# Nanobody variants against competence protein ComEA

The target is competence protein ComEA from an Oceanospirillaceae bacterium.

Target sequence: MKFIPFISALCLSLMLSWSPLSFGAGESINLNTANAQEIAEALSGVGPVKALAIIALRDELGGFTDINQLLKVKGIGVSTIQRIGEQIVLE

Starting nanobody, numbered sequentially along the chain: QVQLQESGGGLVQPGGSLRLSCAASGRINDSGSMGWFRQAPGKGREFVASIRLSDGGTDYTDSVKGRFTISRDNAKNTMYLQMNNLKPEDTATYYCARTYVSLFFRDDDDWVHWGQGTQVTVSS

Backbone model:
Amino acid sequence: MKFIPFISALCLSLMLSWSPLSFGAGESINLNTANAQEIAEALSGVGPVKALAIIALRDELGGFTDINQLLKVKGIGVSTIQRIGEQIVLE
Amino acid sequence: QVQLQESGGGLVQPGGSLRLSCAASGRINDSGSMGWFRQAPGKGREFVASIRLSDGGTDYTDSVKGRFTISRDNAKNTMYLQMNNLKPEDTATYYCARTYVSLFFRDDDDWVHWGQGTQVTVSS
Repeated sequence: MKFIPFISALCLSLMLSWSPLSFGAGESINLNTANAQEIAEALSGVGPVKALAIIALRDELGGFTDINQLLKVKGIGVSTIQRIGEQIVLE
Repeated sequence: QVQLQESGGGLVQPGGSLRLSCAASGRINDSGSMGWFRQAPGKGREFVASIRLSDGGTDYTDSVKGRFTISRDNAKNTMYLQMNNLKPEDTATYYCARTYVSLFFRDDDDWVHWGQGTQVTVSS
């Protein structure tokens, strides 16, 4: 009875490609370069409408310098800033 | 996730001084504030002091004005509380905290990251 160990080697290769390095918790987002889809996917409670409004505000301001500037976006208040603030980078 | 770690607590005689430190792990943006709260045994957590990160503006509860000074270092990863003329009623566990809104908040419900606390005991 001969079983080929080919399946074991293939499983090892697949486990290496499943590295959890891409699952980093608390991924940051640069609001000065991100597109609307990236914003809506990254920021809890910020959907497509708010993400587009964030980009419109970014364009009006010529870039963000303070996370609190987001308070000008309708539907973004203090609770939203507190929830998302640790994720935000402004470059 | 940002983690906050207090240090510098201890036992001190009335009239003495202590300097508390709060070290933040990870990158800290310049939005919002950092602050200190304290909790004595059997009491709720109360606001002590805060510093707004954008401009260095400070807020103090009345019982510590003129005795305590909040500051931060140039690296912007460490906040300090210099506590002078300490009194027995200053005995408490001191917590550092972080909020991302740049208003002066005194309610602990408006603060989103907390350290583990450092004990300050003022006794003869």

All structures and binding effects here are computed rather than measured, and they may be mistaken.

## 1. S33F and S102N

In silico, S33F with S102N should leave affinity about where it is. The swaps put an aromatic ring in the binder's CDR1 and an amide in its CDR3. Neither this variant nor the starting design docks convincingly, so there are no reliable contacts to compare. The starting design remains the current lead.

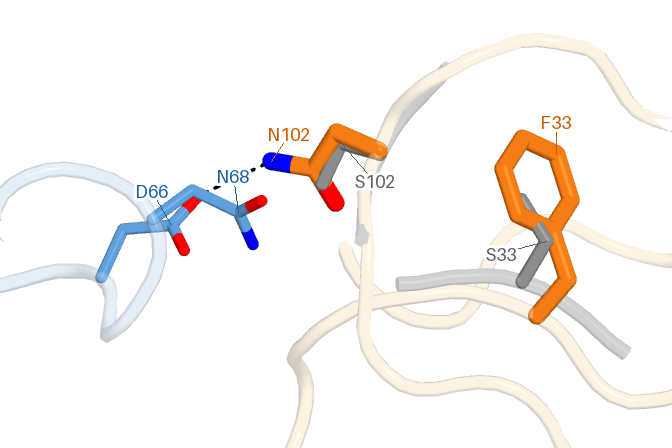
S33F and S102N with target Asp66 and Asn68; in close-ups, old side chains are gray, new ones orange and target residues blue. These views use one predicted model apiece and draw its polar contacts as dashes; the text goes by what most predictions agree on, which may be fewer bonds.

## 2. Y100H

For this binder, Y100H is predicted to hinder binding. Histidine offers a smaller, more polar ring than the CDR3 tyrosine it replaces. Lost nonpolar surface could matter, but the binding mode is too uncertain to tell. Tyr100 stays.

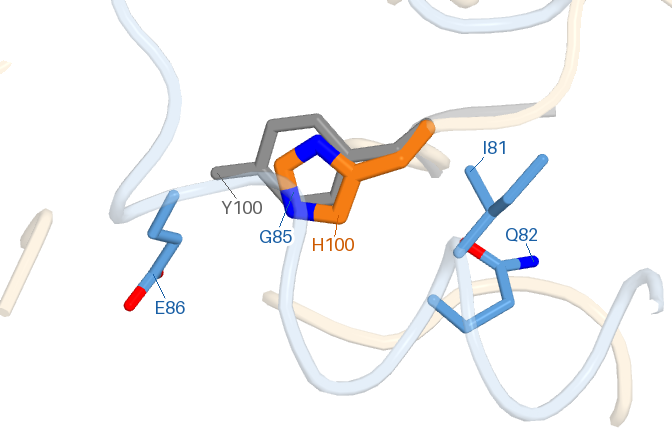
Y100H with target Ile81, Gln82, Gly85 and Glu86.

## 3. G32Y

Modeling suggests that with G32Y the binder loses affinity. Replacing glycine with tyrosine adds bulk to CDR1 and restricts its backbone. Placement on the target is unresolved before and after, so contacts offer no explanation, and the swap is dropped.

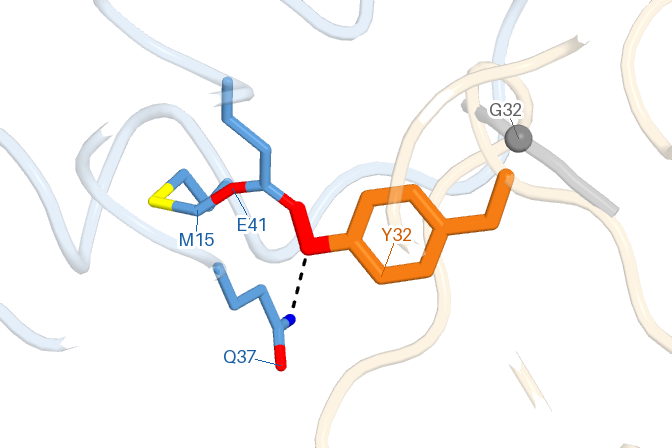
G32Y with target Met15, Gln37 and Glu41, the old binder laid onto the new pose.

## 4. S102P

The predicted effect of S102P on binding is negative. Proline removes both the hydroxyl and the backbone NH at this CDR3 position, and it stiffens the loop. Any of these might be costly, though there is no trustworthy complex to check against. The current lead is unchanged.

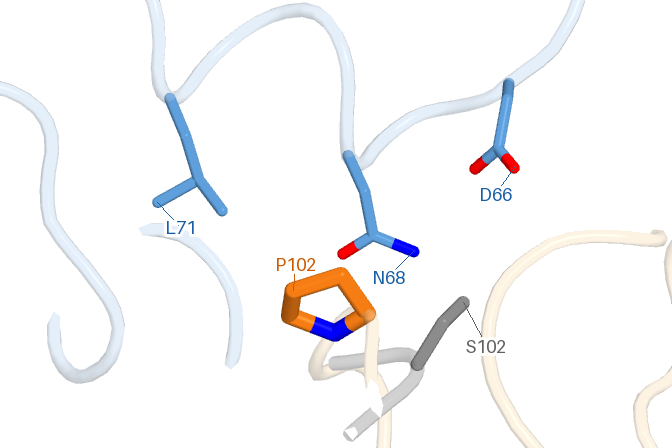
S102P with target Asp66, Asn68 and Leu71.

## 5. S31G

Benchmarked against the current lead, the S31G variant ranks lower for predicted binding. CDR1 gives up a hydroxyl and becomes more flexible. Again neither design settles into a credible position, leaving the cause open. Ser31 is retained.

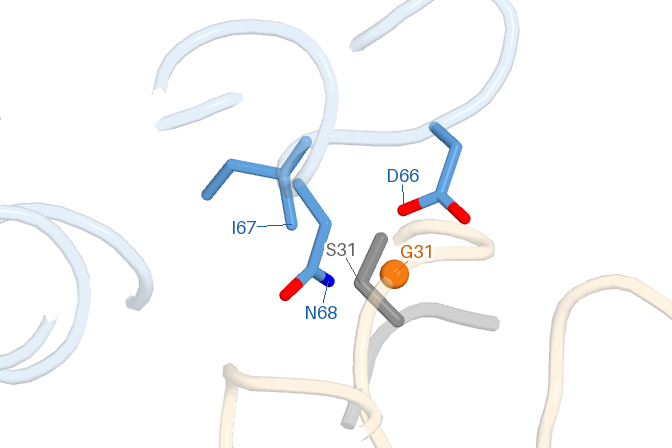
S31G with target Asp66, Ile67 and Asn68.

## 6. Y100W

Given Y100W, the variant is expected to surpass the current lead in binding. With tyrosine there is no dependable pose, but with tryptophan a defined interface appears. The binder's Trp100 lies against Ile67, Ile81, Gln82, Gly85 and Glu86, all in target helices, while its backbone hydrogen-bonds to target Asn68 and Gln82.

Because Gly85 has no side chain, it plausibly leaves room for a broad ring to lie close to the helix and reach the neighboring isoleucines. The large indole seems well suited to this patch. The variant becomes the current lead.

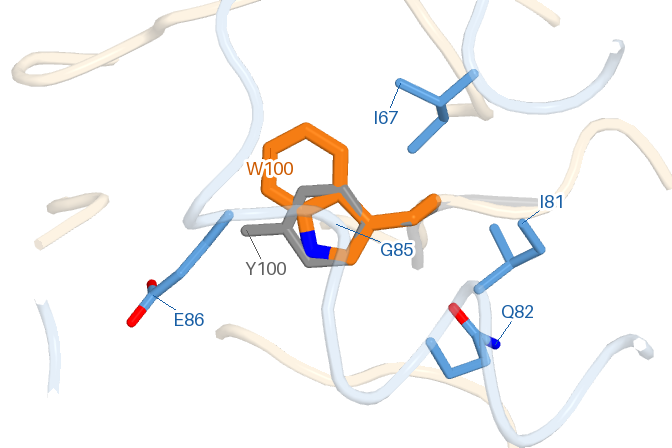
Y100W with target Ile67, Ile81, Gln82, Gly85 and Glu86.

## 7. S54R and S102K

In silico, S54R with S102K should sharply lower affinity. In the current lead, the binder's Ser54 in CDR2 only grazes target Asp66, while Ser102 hydrogen-bonds to target Asn68 through both side chain and backbone. The variant no longer docks reliably.

Positive charge near an aspartate looks attractive, but these long side chains may not fit where serine does. The loss cannot be assigned to either swap, and both are dropped.

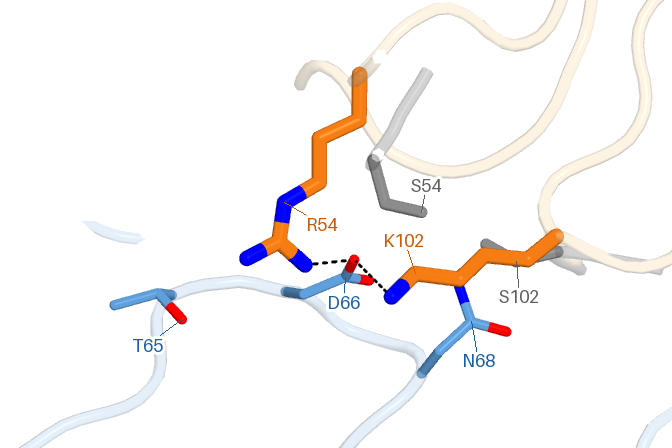
S54R and S102K with target Thr65, Asp66 and Asn68.

## 8. S31Y

For this binder, S31Y is modeled as hindering binding. The binder's Ser31 hydrogen-bonds to target Asp66 and to the backbone of Ile67, and also rests against Ile67. With tyrosine, the pose becomes uncertain.

Tyrosine has a hydroxyl too, but holds it much farther from the backbone. Together with the glycine result, this suggests a preference for a short polar side chain, so Ser31 stays.

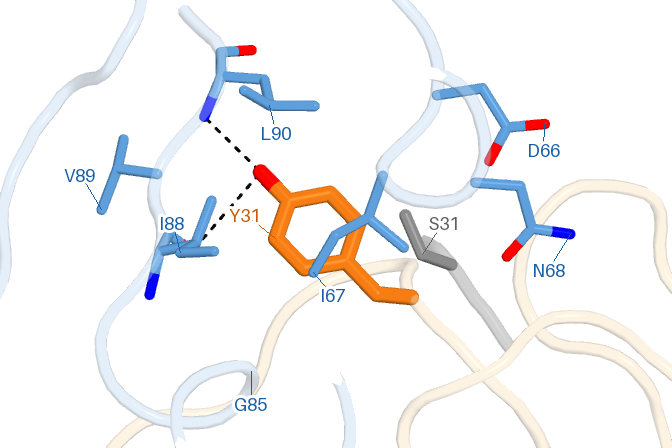
S31Y with target residues including Asp66, Ile67 and Asn68.

## 9. S102N

Modeling suggests that with S102N the binder gains affinity. Asn102 keeps serine's side-chain and backbone hydrogen bonds to target Asn68, adds close packing with that residue, and forms a new hydrogen bond to target Asp66.

The amide reaches a little farther than a hydroxyl and can both donate and accept, which probably lets it bridge these polar neighbors. The same swap shows no benefit in variant 1, where it comes with S33F and without Trp100, so context appears to matter. Asn102 joins the current lead.

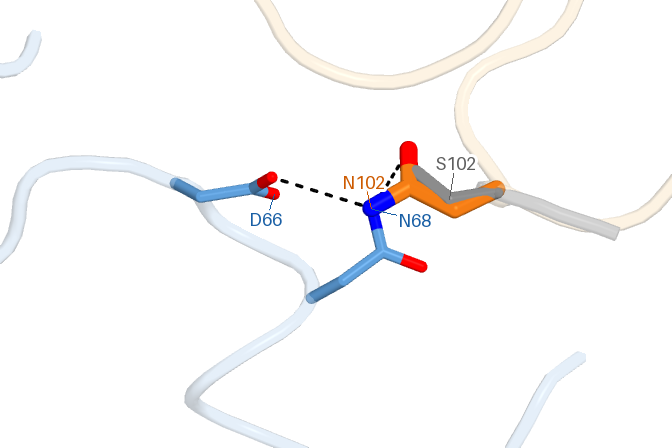
S102N with target Asp66 and Asn68.

## 10. M34L

The predicted effect of M34L on binding is neutral. Neither methionine nor leucine at this CDR1 position makes lasting contact with the target, consistent with a conservative exchange that leaves the interface alone. The current lead keeps Met34.

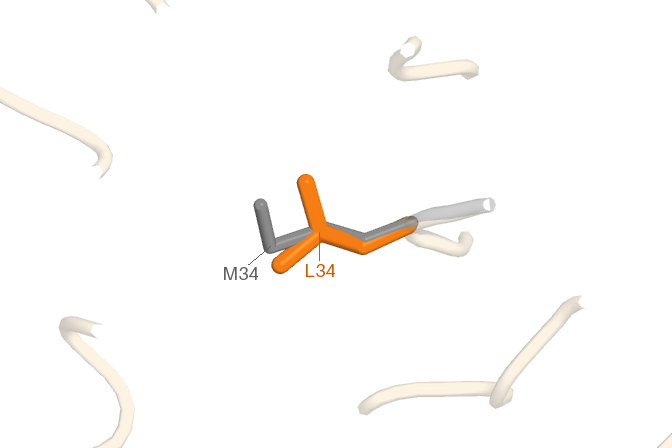
M34L, with the old binder laid onto the new pose and no target residue near enough to draw.

## 11. T99S and V112L

Benchmarked against the current lead, the variant with T99S and V112L ranks lower for predicted binding. Both CDR3 positions keep their interactions with target Gln82: Ser99 hydrogen-bonds as threonine does, and Leu112 touches it as valine does. Elsewhere, the binder's Ile28 leaves target Ile88 and Val89, and its Arg27 meets Val89 instead.

Both swaps remove a β-branched side chain, which might loosen the loop, but the contacts do not clearly explain the decline or single out a swap. Neither is kept.

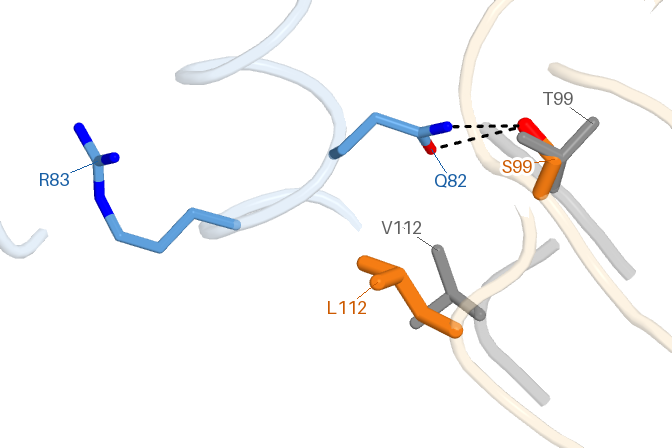
T99S and V112L with target Gln82 and Arg83.

## 12. D30N and F104P

Given D30N and F104P, the variant is expected to outperform the current lead in binding. Neither position, in CDR1 and CDR3 respectively, touches the target consistently before or after. The binder's Ile28 again loses target Ile88 and Val89, so that packing appears dispensable.

The contacts do not account for the gain. Removing a negative charge could help near an acidic surface, or proline could steady CDR3, but the two effects are not separated. Both swaps are carried forward.

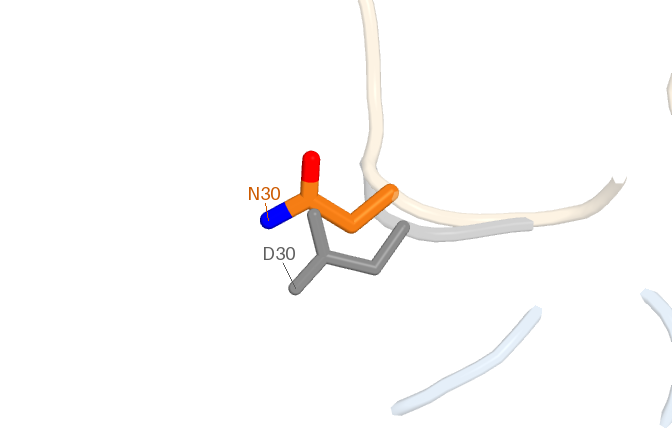
D30N, with no target residue near enough to draw.

## 13. V112S

In silico, V112S should lower affinity. The binder's Val112 sits against target Gln82. Serine preserves that contact and adds a hydrogen bond, and the binder's His113 gains a hydrogen bond to target Glu86.

The added bonds do not translate into a better prediction, perhaps because water satisfies these groups equally well. Valine's compact, branched shape may be what counts, an idea compatible with the leucine in variant 11. Val112 stays.

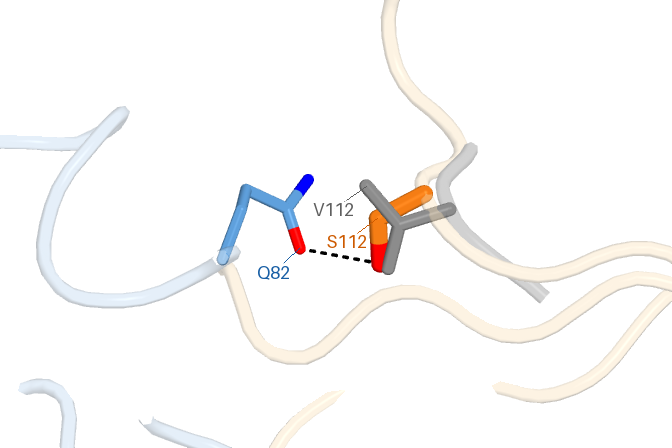
V112S with target Gln82.

## 14. V101S

For this binder, V101S is predicted to help binding. In CDR3, Val101 nestles against target Val78, Ile81 and Gln82. Ser101 gives up that packing and instead hydrogen-bonds to Gln82 through its backbone. The binder's Val2 also loses a backbone hydrogen bond to target Glu86.

Since the new bond comes from the main chain, the benefit may lie in a smaller residue letting the loop settle against the helix. This variant becomes the current lead.

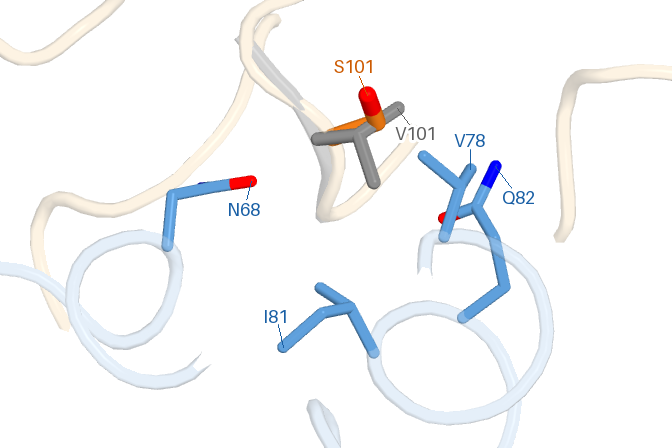
V101S with target Asn68, Val78, Ile81 and Gln82.

## 15. W100Y and W111Y

Modeling suggests that with W100Y and W111Y the binder loses much of its affinity. Tyr100 keeps the backbone hydrogen bonds to target Asn68 and Gln82 and still covers Gly85 and Glu86, but it no longer packs with Ile67, Ile81 or Gln82. The binder's Asn102 also loses its bond to target Asp66. In exchange, binder Ser101 touches Gln82 and Val2 regains its bond to Glu86.

Position 111 has no persistent target contact with either ring. Suspicion therefore falls on position 100, although this pair cannot establish it. Both tryptophans stay.

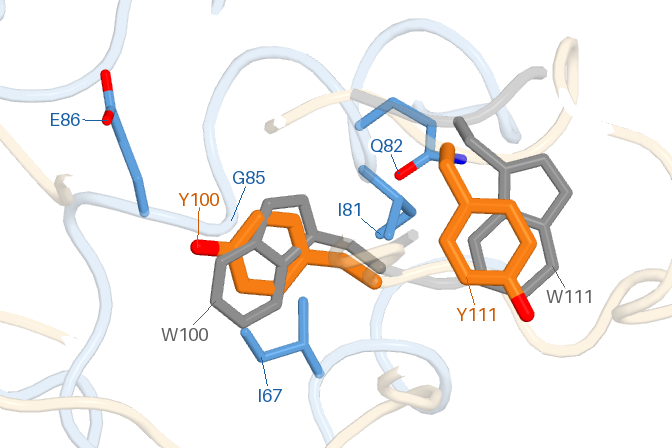
W100Y and W111Y with target Ile67, Ile81, Gln82, Gly85 and Glu86.

## 16. W100F

The predicted effect of W100F on binding is strongly negative. Like tyrosine, Phe100 keeps the backbone hydrogen bonds and the contacts with target Gly85 and Glu86, while losing the packing with Ile67, Ile81 and Gln82.

This swap isolates the position. Phenylalanine is thoroughly hydrophobic, so aromatic or nonpolar character alone seems insufficient, and the patch probably needs the reach of the fused indole rings. Trp100 is retained.

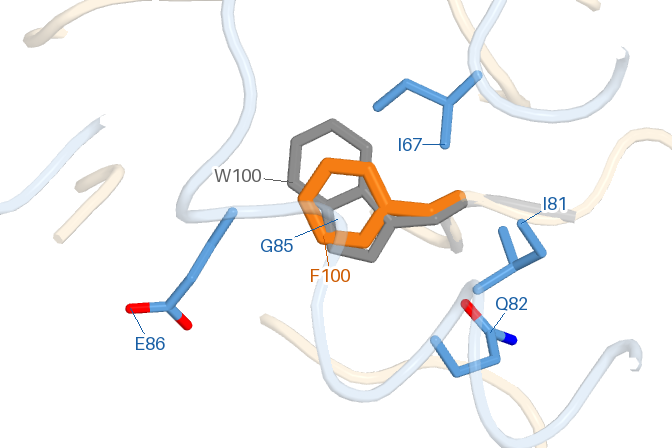
W100F with target Ile67, Ile81, Gln82, Gly85 and Glu86.

## 17. F105W

Benchmarked against the current lead, the F105W variant ranks far lower for predicted binding. Phe105 in CDR3 leans on target Val78, whereas Trp105 finds no stable contact. The binder's Ser101 loses its backbone bond to target Gln82, and Asn102 loses its side-chain and backbone bonds to Asn68. Binder Val2 gains a backbone bond to Glu86.

The larger ring may fit poorly beside Val78 and shift the loop, disturbing polar contacts several residues away. Phe105 stays.

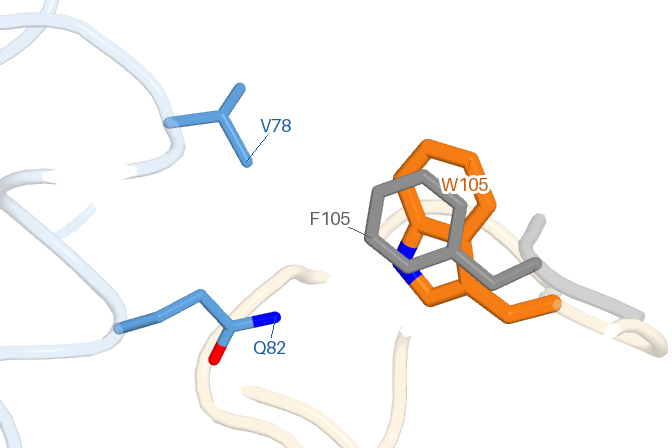
F105W with target Val78 and Gln82.

## 18. W100Y and S101G

Given W100Y and S101G, the variant is expected to fall far short of the current lead in binding. The current lead engages the target's helical patch through Trp100 and Gln82 through the Ser101 backbone, but the variant has no well-defined binding mode.

Losing the indole fits the earlier results at position 100, and glycine may add unhelpful flexibility, though its share is unknown. Neither swap is kept.

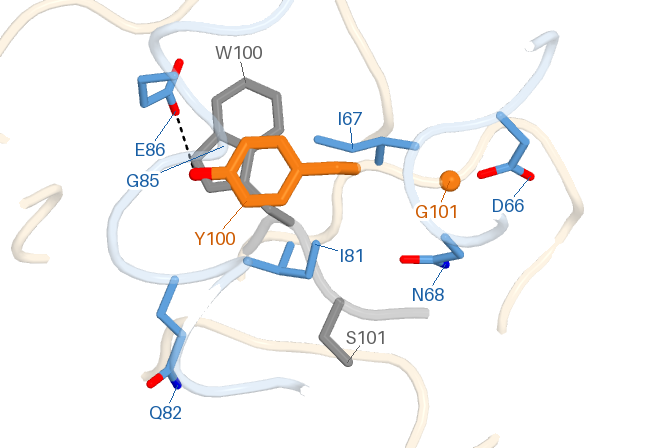
W100Y and S101G with target residues including Ile67, Asn68, Ile81 and Gln82.

## The resulting design

The best design overall is variant 14, carrying D30N, Y100W, V101S, S102N and F104P. Its predicted binding is far better than that of the start, and its modeled interface is moderately confident.

Final sequence: QVQLQESGGGLVQPGGSLRLSCAASGRINNSGSMGWFRQAPGKGREFVASIRLSDGGTDYTDSVKGRFTISRDNAKNTMYLQMNNLKPEDTATYYCARTWSNLPFRDDDDWVHWGQGTQVTVSS

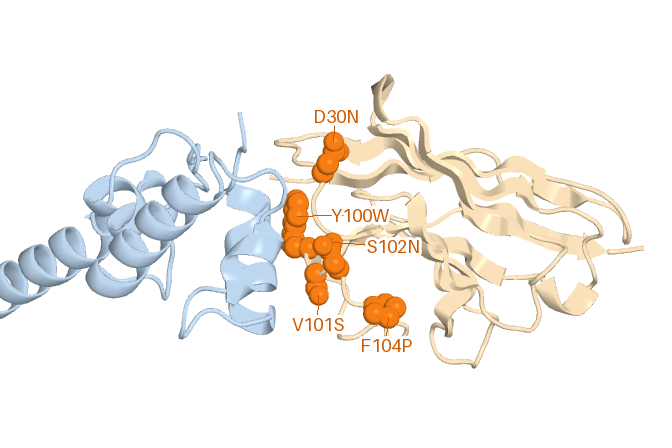
The whole final complex, with the target pale blue, the binder pale orange and side chains that differ from the start as orange spheres.

## What this target wants from a binder

The predictions favor a CDR3 anchored by tryptophan at position 100, spanning target Ile67, Ile81, Gln82, Gly85 and Glu86. Beside it they favor a small serine at 101, whose backbone bonds to Gln82, and asparagine at 102, bridging Asp66 and Asn68. Phenylalanine suits position 105 against target Val78, and valine suits 112 against Gln82.

Target Gln82 is a hub, also hydrogen-bonding to the binder's Thr99 and the backbone of Asp110, while binder His113 rests against Glu86. In CDR1, the short, polar Ser31 engages target Asp66 and Ile67, and Asn29 bonds to the backbone of Gly85 and Ile88. Asn30 and Pro104 are favored as a pair without steady contacts of their own.

The predictions argue against smaller rings at binder position 100, tryptophan at 105, glycine or tyrosine at 31, and serine at 112. They also disfavor long basic residues introduced together at 54 and 102 and, with less structural support, tyrosine at 32 and proline at 102. Throughout, the fit of each side chain appears to matter more than added bulk or extra hydrogen bonds.